# Editing an antibody Fv against a TfoX/Sxy family protein

A small protein rich in both charged and nonpolar residues poses an awkward chemical problem. A binder has to bury enough surface to hold on, yet every polar group it covers loses water and needs a replacement partner. Here the target is a gammaproteobacterial TfoX/Sxy family protein, possibly just one domain of it, and the binder is an antibody Fv. All structures and outcomes are computed, and none is confirmed by experiment.

Target: MKLRDMKGLGPKTEQQLMAIGIQSPEDLKRIGAVPVFLQLQRTRGTAVSLNFLYALVGAIENKSWQEIAKTEKSRLIQELEGYKEFANHNQDGDSHFTW

Starting Fv: VH: QVQLVQSGAEVKKPGSSVKVSCKASGGSLINSLIGWVRQAPGQGLEWVGSVVPIDGKTNYARKFQGRVTITADKSSNIAYMELTSLRFEDTAVYYCARGEITSAAPLPLFSNNEIDVWGQGTTVTVSS VL: QSALTQPPSASGSPGQSVTISCTGTYNVFSSYNGISWYQQHAGKVPKLMIFEVSKRPSGVPDRFSGSKSGNTASLTVSGLQAEDEADYYCSSFFIIFLFFVFGGGTKLTVL

Numbering runs sequentially along each chain, and binder residues are marked heavy or light. Each variant is compared with the baseline, meaning the best design so far. The starting Fv has no reliable modelled placement on the target.

## Light V28R

This edit puts a long cation in place of a small CDR-L1 valine, whose contacts are unknown. Relative to the baseline, predicted binding deteriorates. The variant is not reliably placed either, so contacts offer no explanation.

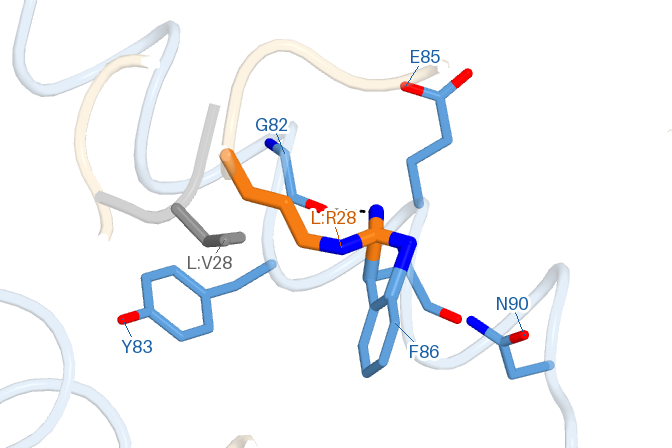
Light V28R with target G82, Y83, E85 and F86, showing the old side chain in gray, the new one in orange and target residues in blue. Only one of the repeated predictions is pictured each time, with dashes for its possible hydrogen bonds; the text follows the consensus of the predictions, so the two can differ.

## Light F94E

Light F94 in CDR-L3, also without assignable partners, becomes an acid. The edit makes for a roughly unchanged binder in the prediction. With both placements uncertain, that is weak evidence about what the position tolerates.

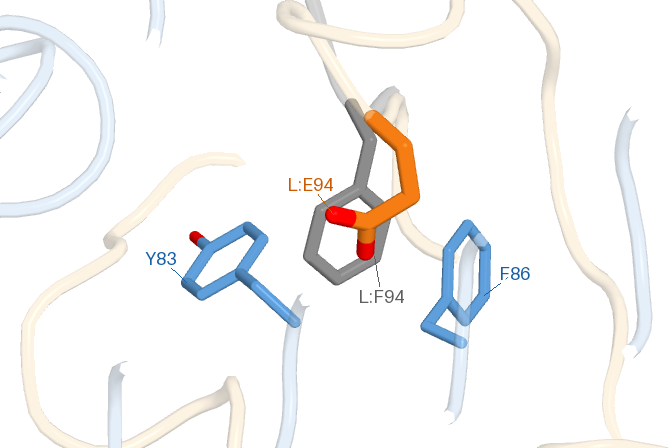
Light F94E with target Y83 and F86.

## Light I96R

Arginine replaces a branched CDR-L3 hydrocarbon whose contacts are undefined. In this variant, the modelled bond with the target is weaker than in the baseline. No dependable complex emerges to say whether length or charge is responsible.

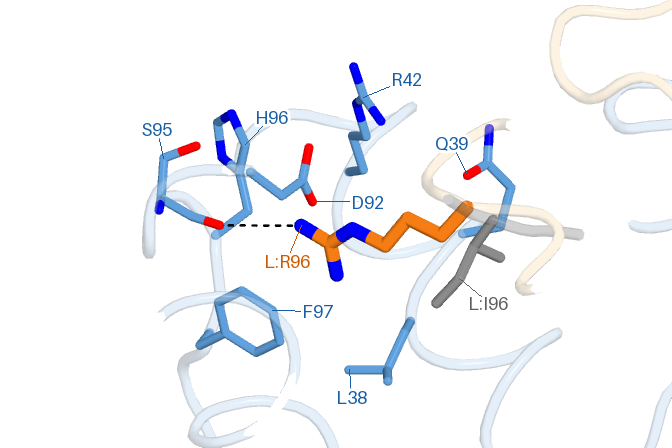
Light I96R with target L38, Q39, R42 and D92.

## Light N27L

Light N27 in CDR-L1 has no known partner, and leucine swaps its amide for a hydrocarbon of similar size. After the edit, predicted affinity is lower. The docking stays ambiguous and the cause unknown.

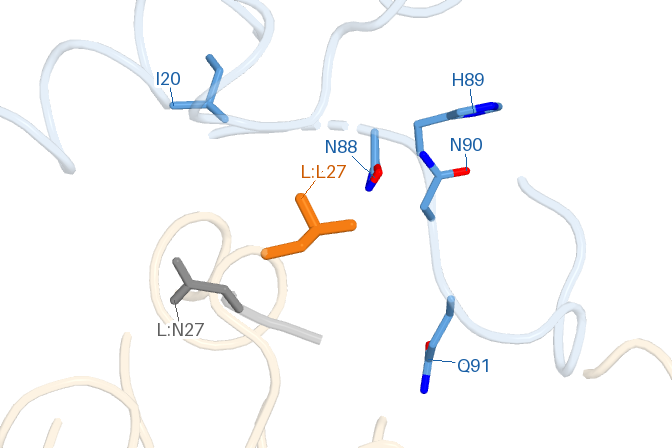
Light N27L with target I20, N88, H89 and N90, the old binder overlaid on the new pose.

## Light I96Y

Light I96, still without defined contacts, now becomes a phenol. With tyrosine, the computed affinity falls. There is again no trustworthy placement, though both replacements so far are larger than isoleucine.

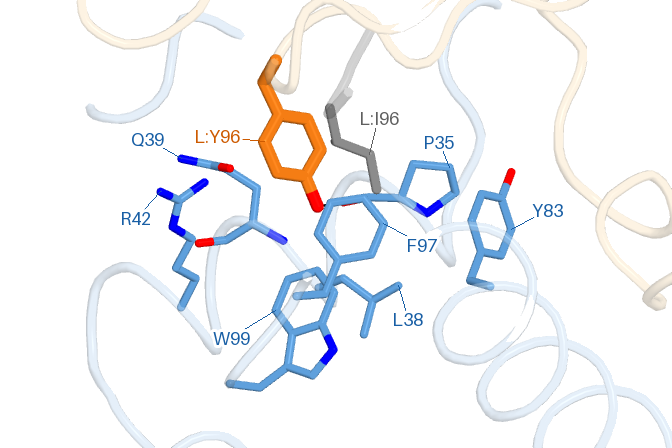
Light I96Y with target P35, L38, Q39 and R42.

## Light Y32D

This edit trades a CDR-L1 ring, its partners unresolved, for a short acid. Predicted binding deteriorates against the baseline. Losing aromatic surface or adding charge could be the cause, but the complex is too uncertain to tell.

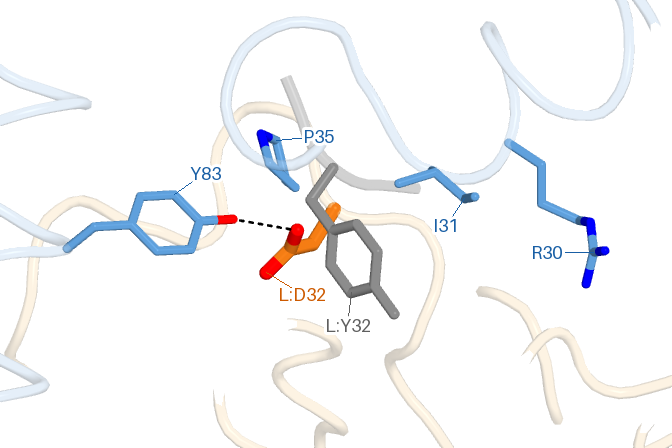
Light Y32D with target R30, I31, P35 and Y83.

## Heavy P106I

Heavy P106 sits in CDR-H3, with no contacts that can be assigned. Isoleucine here makes for a better predicted binder, and the variant becomes the baseline.

The Fv now has a credible placement, with heavy I106 resting against target I20 and Q39. Isoleucine offers more nonpolar reach than proline and frees the backbone from its ring, so either may help the loop settle.

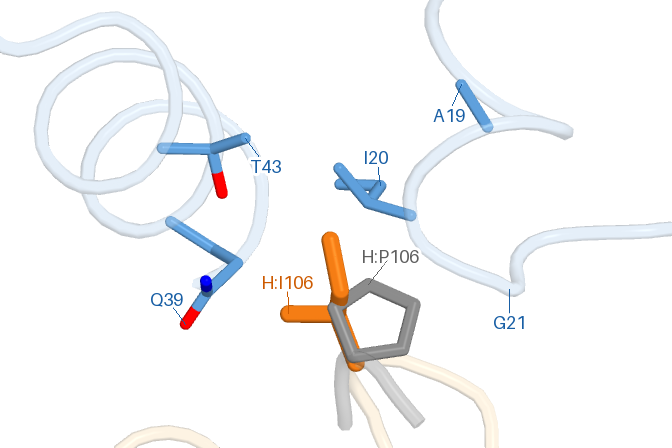
Heavy P106I with target I20, G21, Q39 and T43.

## Heavy L107I

Next door, heavy L107 lies against target I20, I22 and Q39 and shares a main-chain hydrogen bond with I20. In the isoleucine variant, the modelled bond with the target is far weaker than in the baseline.

The placement becomes unreliable. The two residues are isomers, which points to shape: branching next to the backbone may spoil the packing or the geometry of that hydrogen bond.

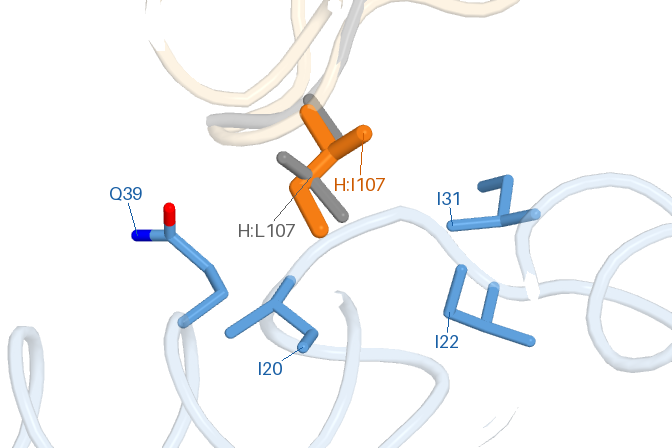
Heavy L107I with target I20, I22, I31 and Q39.

## Light I96F

In the current baseline, light I96 touches target P35 and L38, while its backbone hydrogen-bonds to R42. After the edit to phenylalanine, predicted affinity is lower and the docking is no longer clear.

Arginine, tyrosine and phenylalanine all lose here despite their different polarity. Too much bulk is a plausible common cause, although the first two were tried before the Fv had a defined placement.

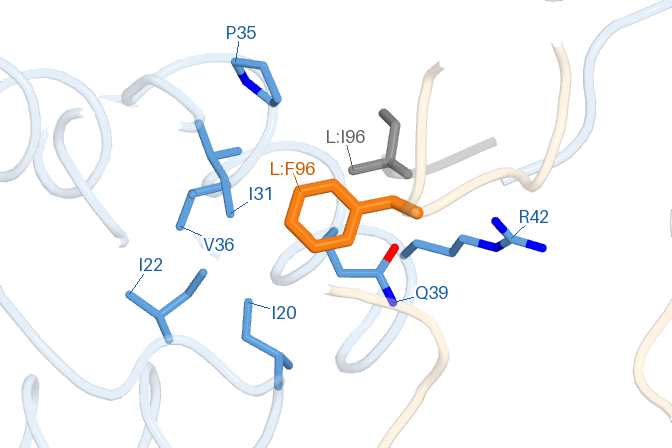
Light I96F with target P35, Q39 and R42.

## Light Y26L

Light Y26 in CDR-L1 covers target G82, E85, F86 and H89, and hydrogen-bonds to H89. With leucine, the computed affinity falls sharply.

No convincing complex remains. Leucine is nonpolar but has neither the flat ring nor the hydroxyl, and this stretch of helix probably needs at least one of them.

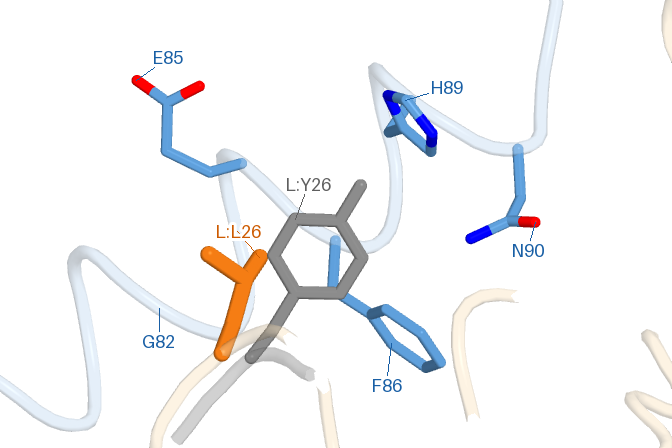
Light Y26L with target G82, E85, F86 and H89.

## Heavy F110V

Heavy F110 in CDR-H3 only grazes target R30. On shrinking it to valine, predicted binding deteriorates severely and the placement is lost.

Such a marginal contact does not explain the result. The ring may instead support the loop or its fit against the light chain.

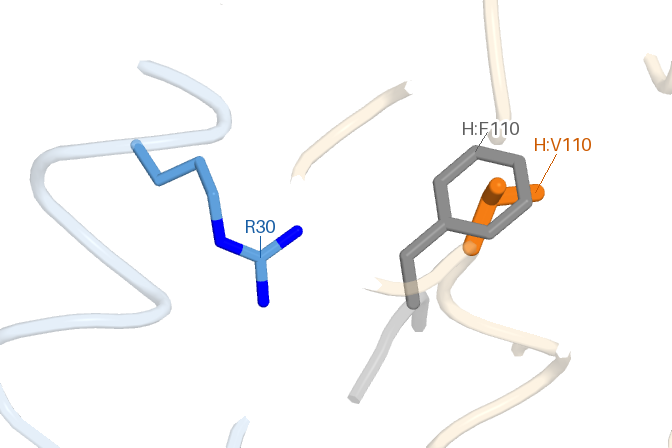
Heavy F110V with target R30.

## Light F97H

Light F97 in CDR-L3 nestles among target Y83, F86, A87 and the target's own F97. Histidine makes for a much worse predicted binder, with no secure docking.

A smaller, polar ring is probably a poor match for these largely aromatic surroundings, since it fills less space and costs more to strip of water.

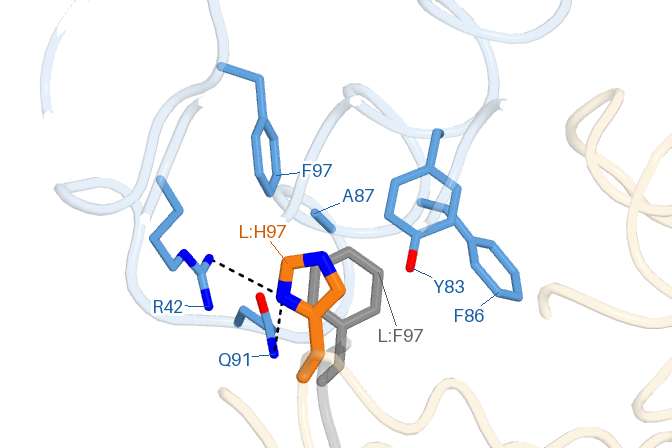
Light F97H with target Y83, F86, A87 and F97.

## Heavy L109S

Heavy L109 in CDR-H3 leans on target D27 and I31. In the serine variant, the modelled bond with the target is far weaker than in the baseline.

The Fv again lacks a dependable placement. Serine likely leaves target I31 without its nonpolar cover, and the nearby acid is apparently no reason to go small and polar.

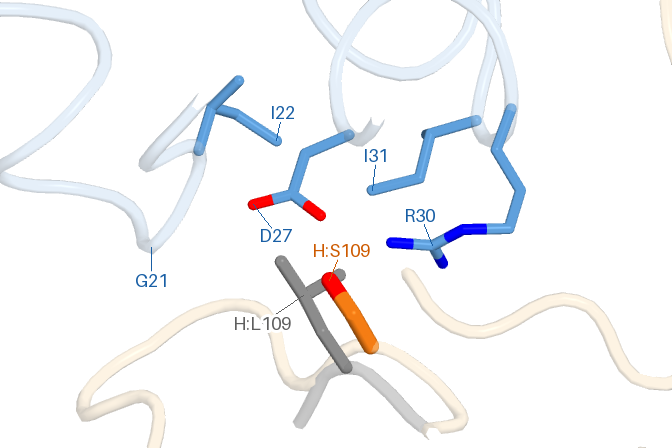
Heavy L109S with target D27, R30 and I31.

## Heavy L109I

The same leucine, against target D27 and I31, now becomes its isomer. After this edit, predicted affinity is higher, and heavy I109 joins heavy I106 in the baseline.

Isoleucine keeps those contacts and also reaches target G21. Elsewhere, light V28 meets target F86 and light F99 meets A87, while heavy R62 loses a hydrogen bond to the target Q91 backbone and heavy L107 leaves I22. The position seems to want nonpolar bulk, though the gain may partly reflect this wider shift. The same swap costs dearly at heavy 107, so branching has to be judged site by site.

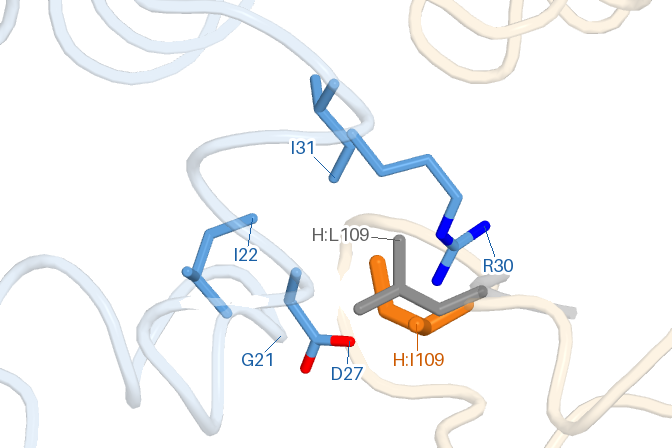
Heavy L109I with target G21, D27 and I31.

## Light F97V

In this baseline, light F97 sits against target Y83, F86 and A87. With valine, the computed affinity falls steeply and the docking becomes uncertain.

Valine is nonpolar, so polarity alone cannot account for both losses here. Together with histidine, it suggests a need for a full-sized hydrophobic ring.

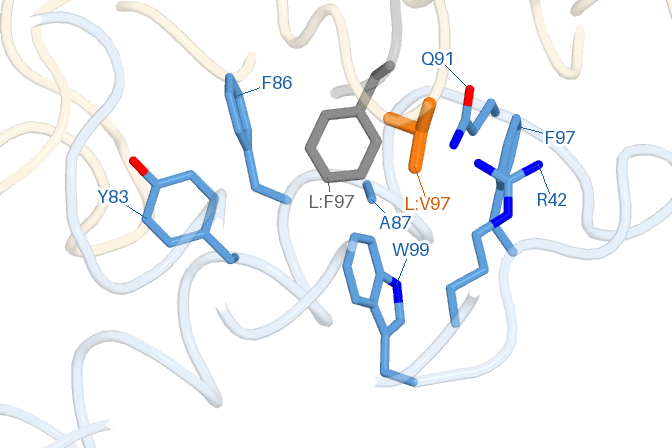
Light F97V with target Y83, F86 and A87.

## Light Y26L with heavy I109 in place

Light Y26 now lies along target E85, F86 and H89, without the hydrogen bond. With leucine, predicted binding deteriorates drastically relative to the baseline, leaving no reliable placement.

Since there is no hydrogen bond to the target to lose this time, the ring's broad face looks like the more important feature.

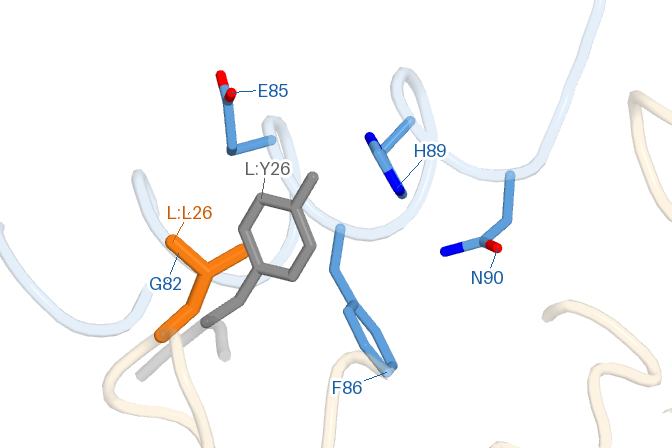
Light Y26L with target E85, F86 and H89.

## Light G34Y

Light G34 in CDR-L1 has no side chain and only brushes target R30. Tyrosine makes for a better predicted binder and is carried into the baseline.

The new ring lies against target R30. Arginine's long stem and flat cationic tip both suit an aromatic partner, so tyrosine plausibly fills space that glycine leaves unused.

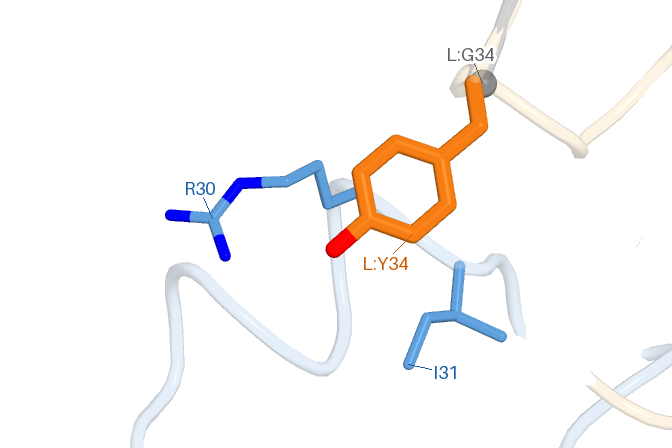
Light G34Y with target R30 and I31.

## Light F94L

Light F94 now contacts target Y83 and F86. In the leucine variant, the modelled bond with the target is stronger than in the baseline, and the edit is kept.

Light L94 touches only F86. Meanwhile heavy N59 gains a hydrogen bond to target Q91, light V28 reaches G82, and light Y34 reaches I31. Light Y26 gives up target G82, light V28 leaves F86, and light F99 leaves A87. A smaller side chain may let the neighboring loops reseat. The neutral glutamate result also hints that the ring is dispensable, though it comes from an uncertain complex.

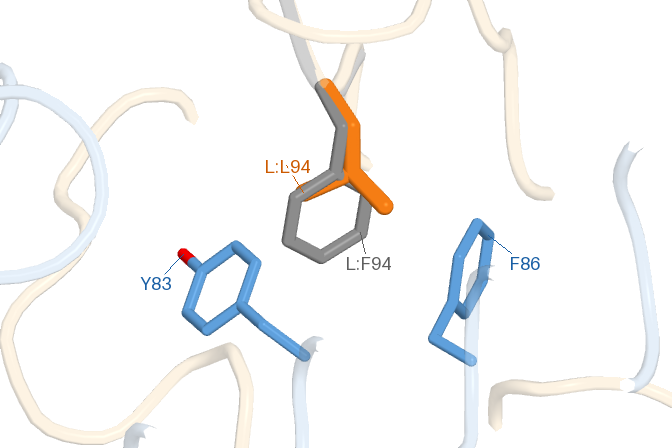
Light F94L with target Y83 and F86.

## The resulting design

The best design combines heavy P106I and L109I with light G34Y and F94L. Its predicted binding is far better than the start's, and its interface is modelled with confidence.

Final Fv: VH: QVQLVQSGAEVKKPGSSVKVSCKASGGSLINSLIGWVRQAPGQGLEWVGSVVPIDGKTNYARKFQGRVTITADKSSNIAYMELTSLRFEDTAVYYCARGEITSAAILPIFSNNEIDVWGQGTTVTVSS VL: QSALTQPPSASGSPGQSVTISCTGTYNVFSSYNYISWYQQHAGKVPKLMIFEVSKRPSGVPDRFSGSKSGNTASLTVSGLQAEDEADYYCSSFLIIFLFFVFGGGTKLTVL

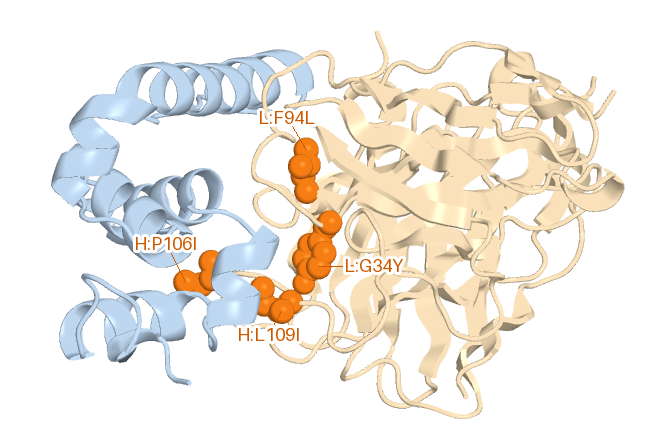
The whole final complex, with the target in pale blue, the binder in pale orange and side chains that differ from the start as orange spheres.

## What this target wants

The predictions favor nonpolar cover over two regions. Around target I20, I31 and Q39, CDR-H3 does best with isoleucine at heavy 106 and 109 and leucine at heavy 107, whose backbone hydrogen-bonds to I20. Along the target helix bearing Y83, F86 and H89, the favored residues are aromatics at light 26 and 97 and the smaller leucine at light 94.

Between those regions, the models prefer a compact isoleucine at light 96, beside target L38 and Q39, and tyrosine at light 34, over R30 and I31. Salt bridges from light E52 to target R30 and heavy R62 to target D92 complete the picture, though no variant tests them.

The predictions argue against bulkier residues at light 96, replacing the rings at light 26, light 97 or heavy 110 with smaller groups, serine at heavy 109, and treating leucine and isoleucine as interchangeable. Less securely, they also disfavor light V28R, N27L and Y32D. Overall they reward hydrophobic side chains whose shape suits each spot.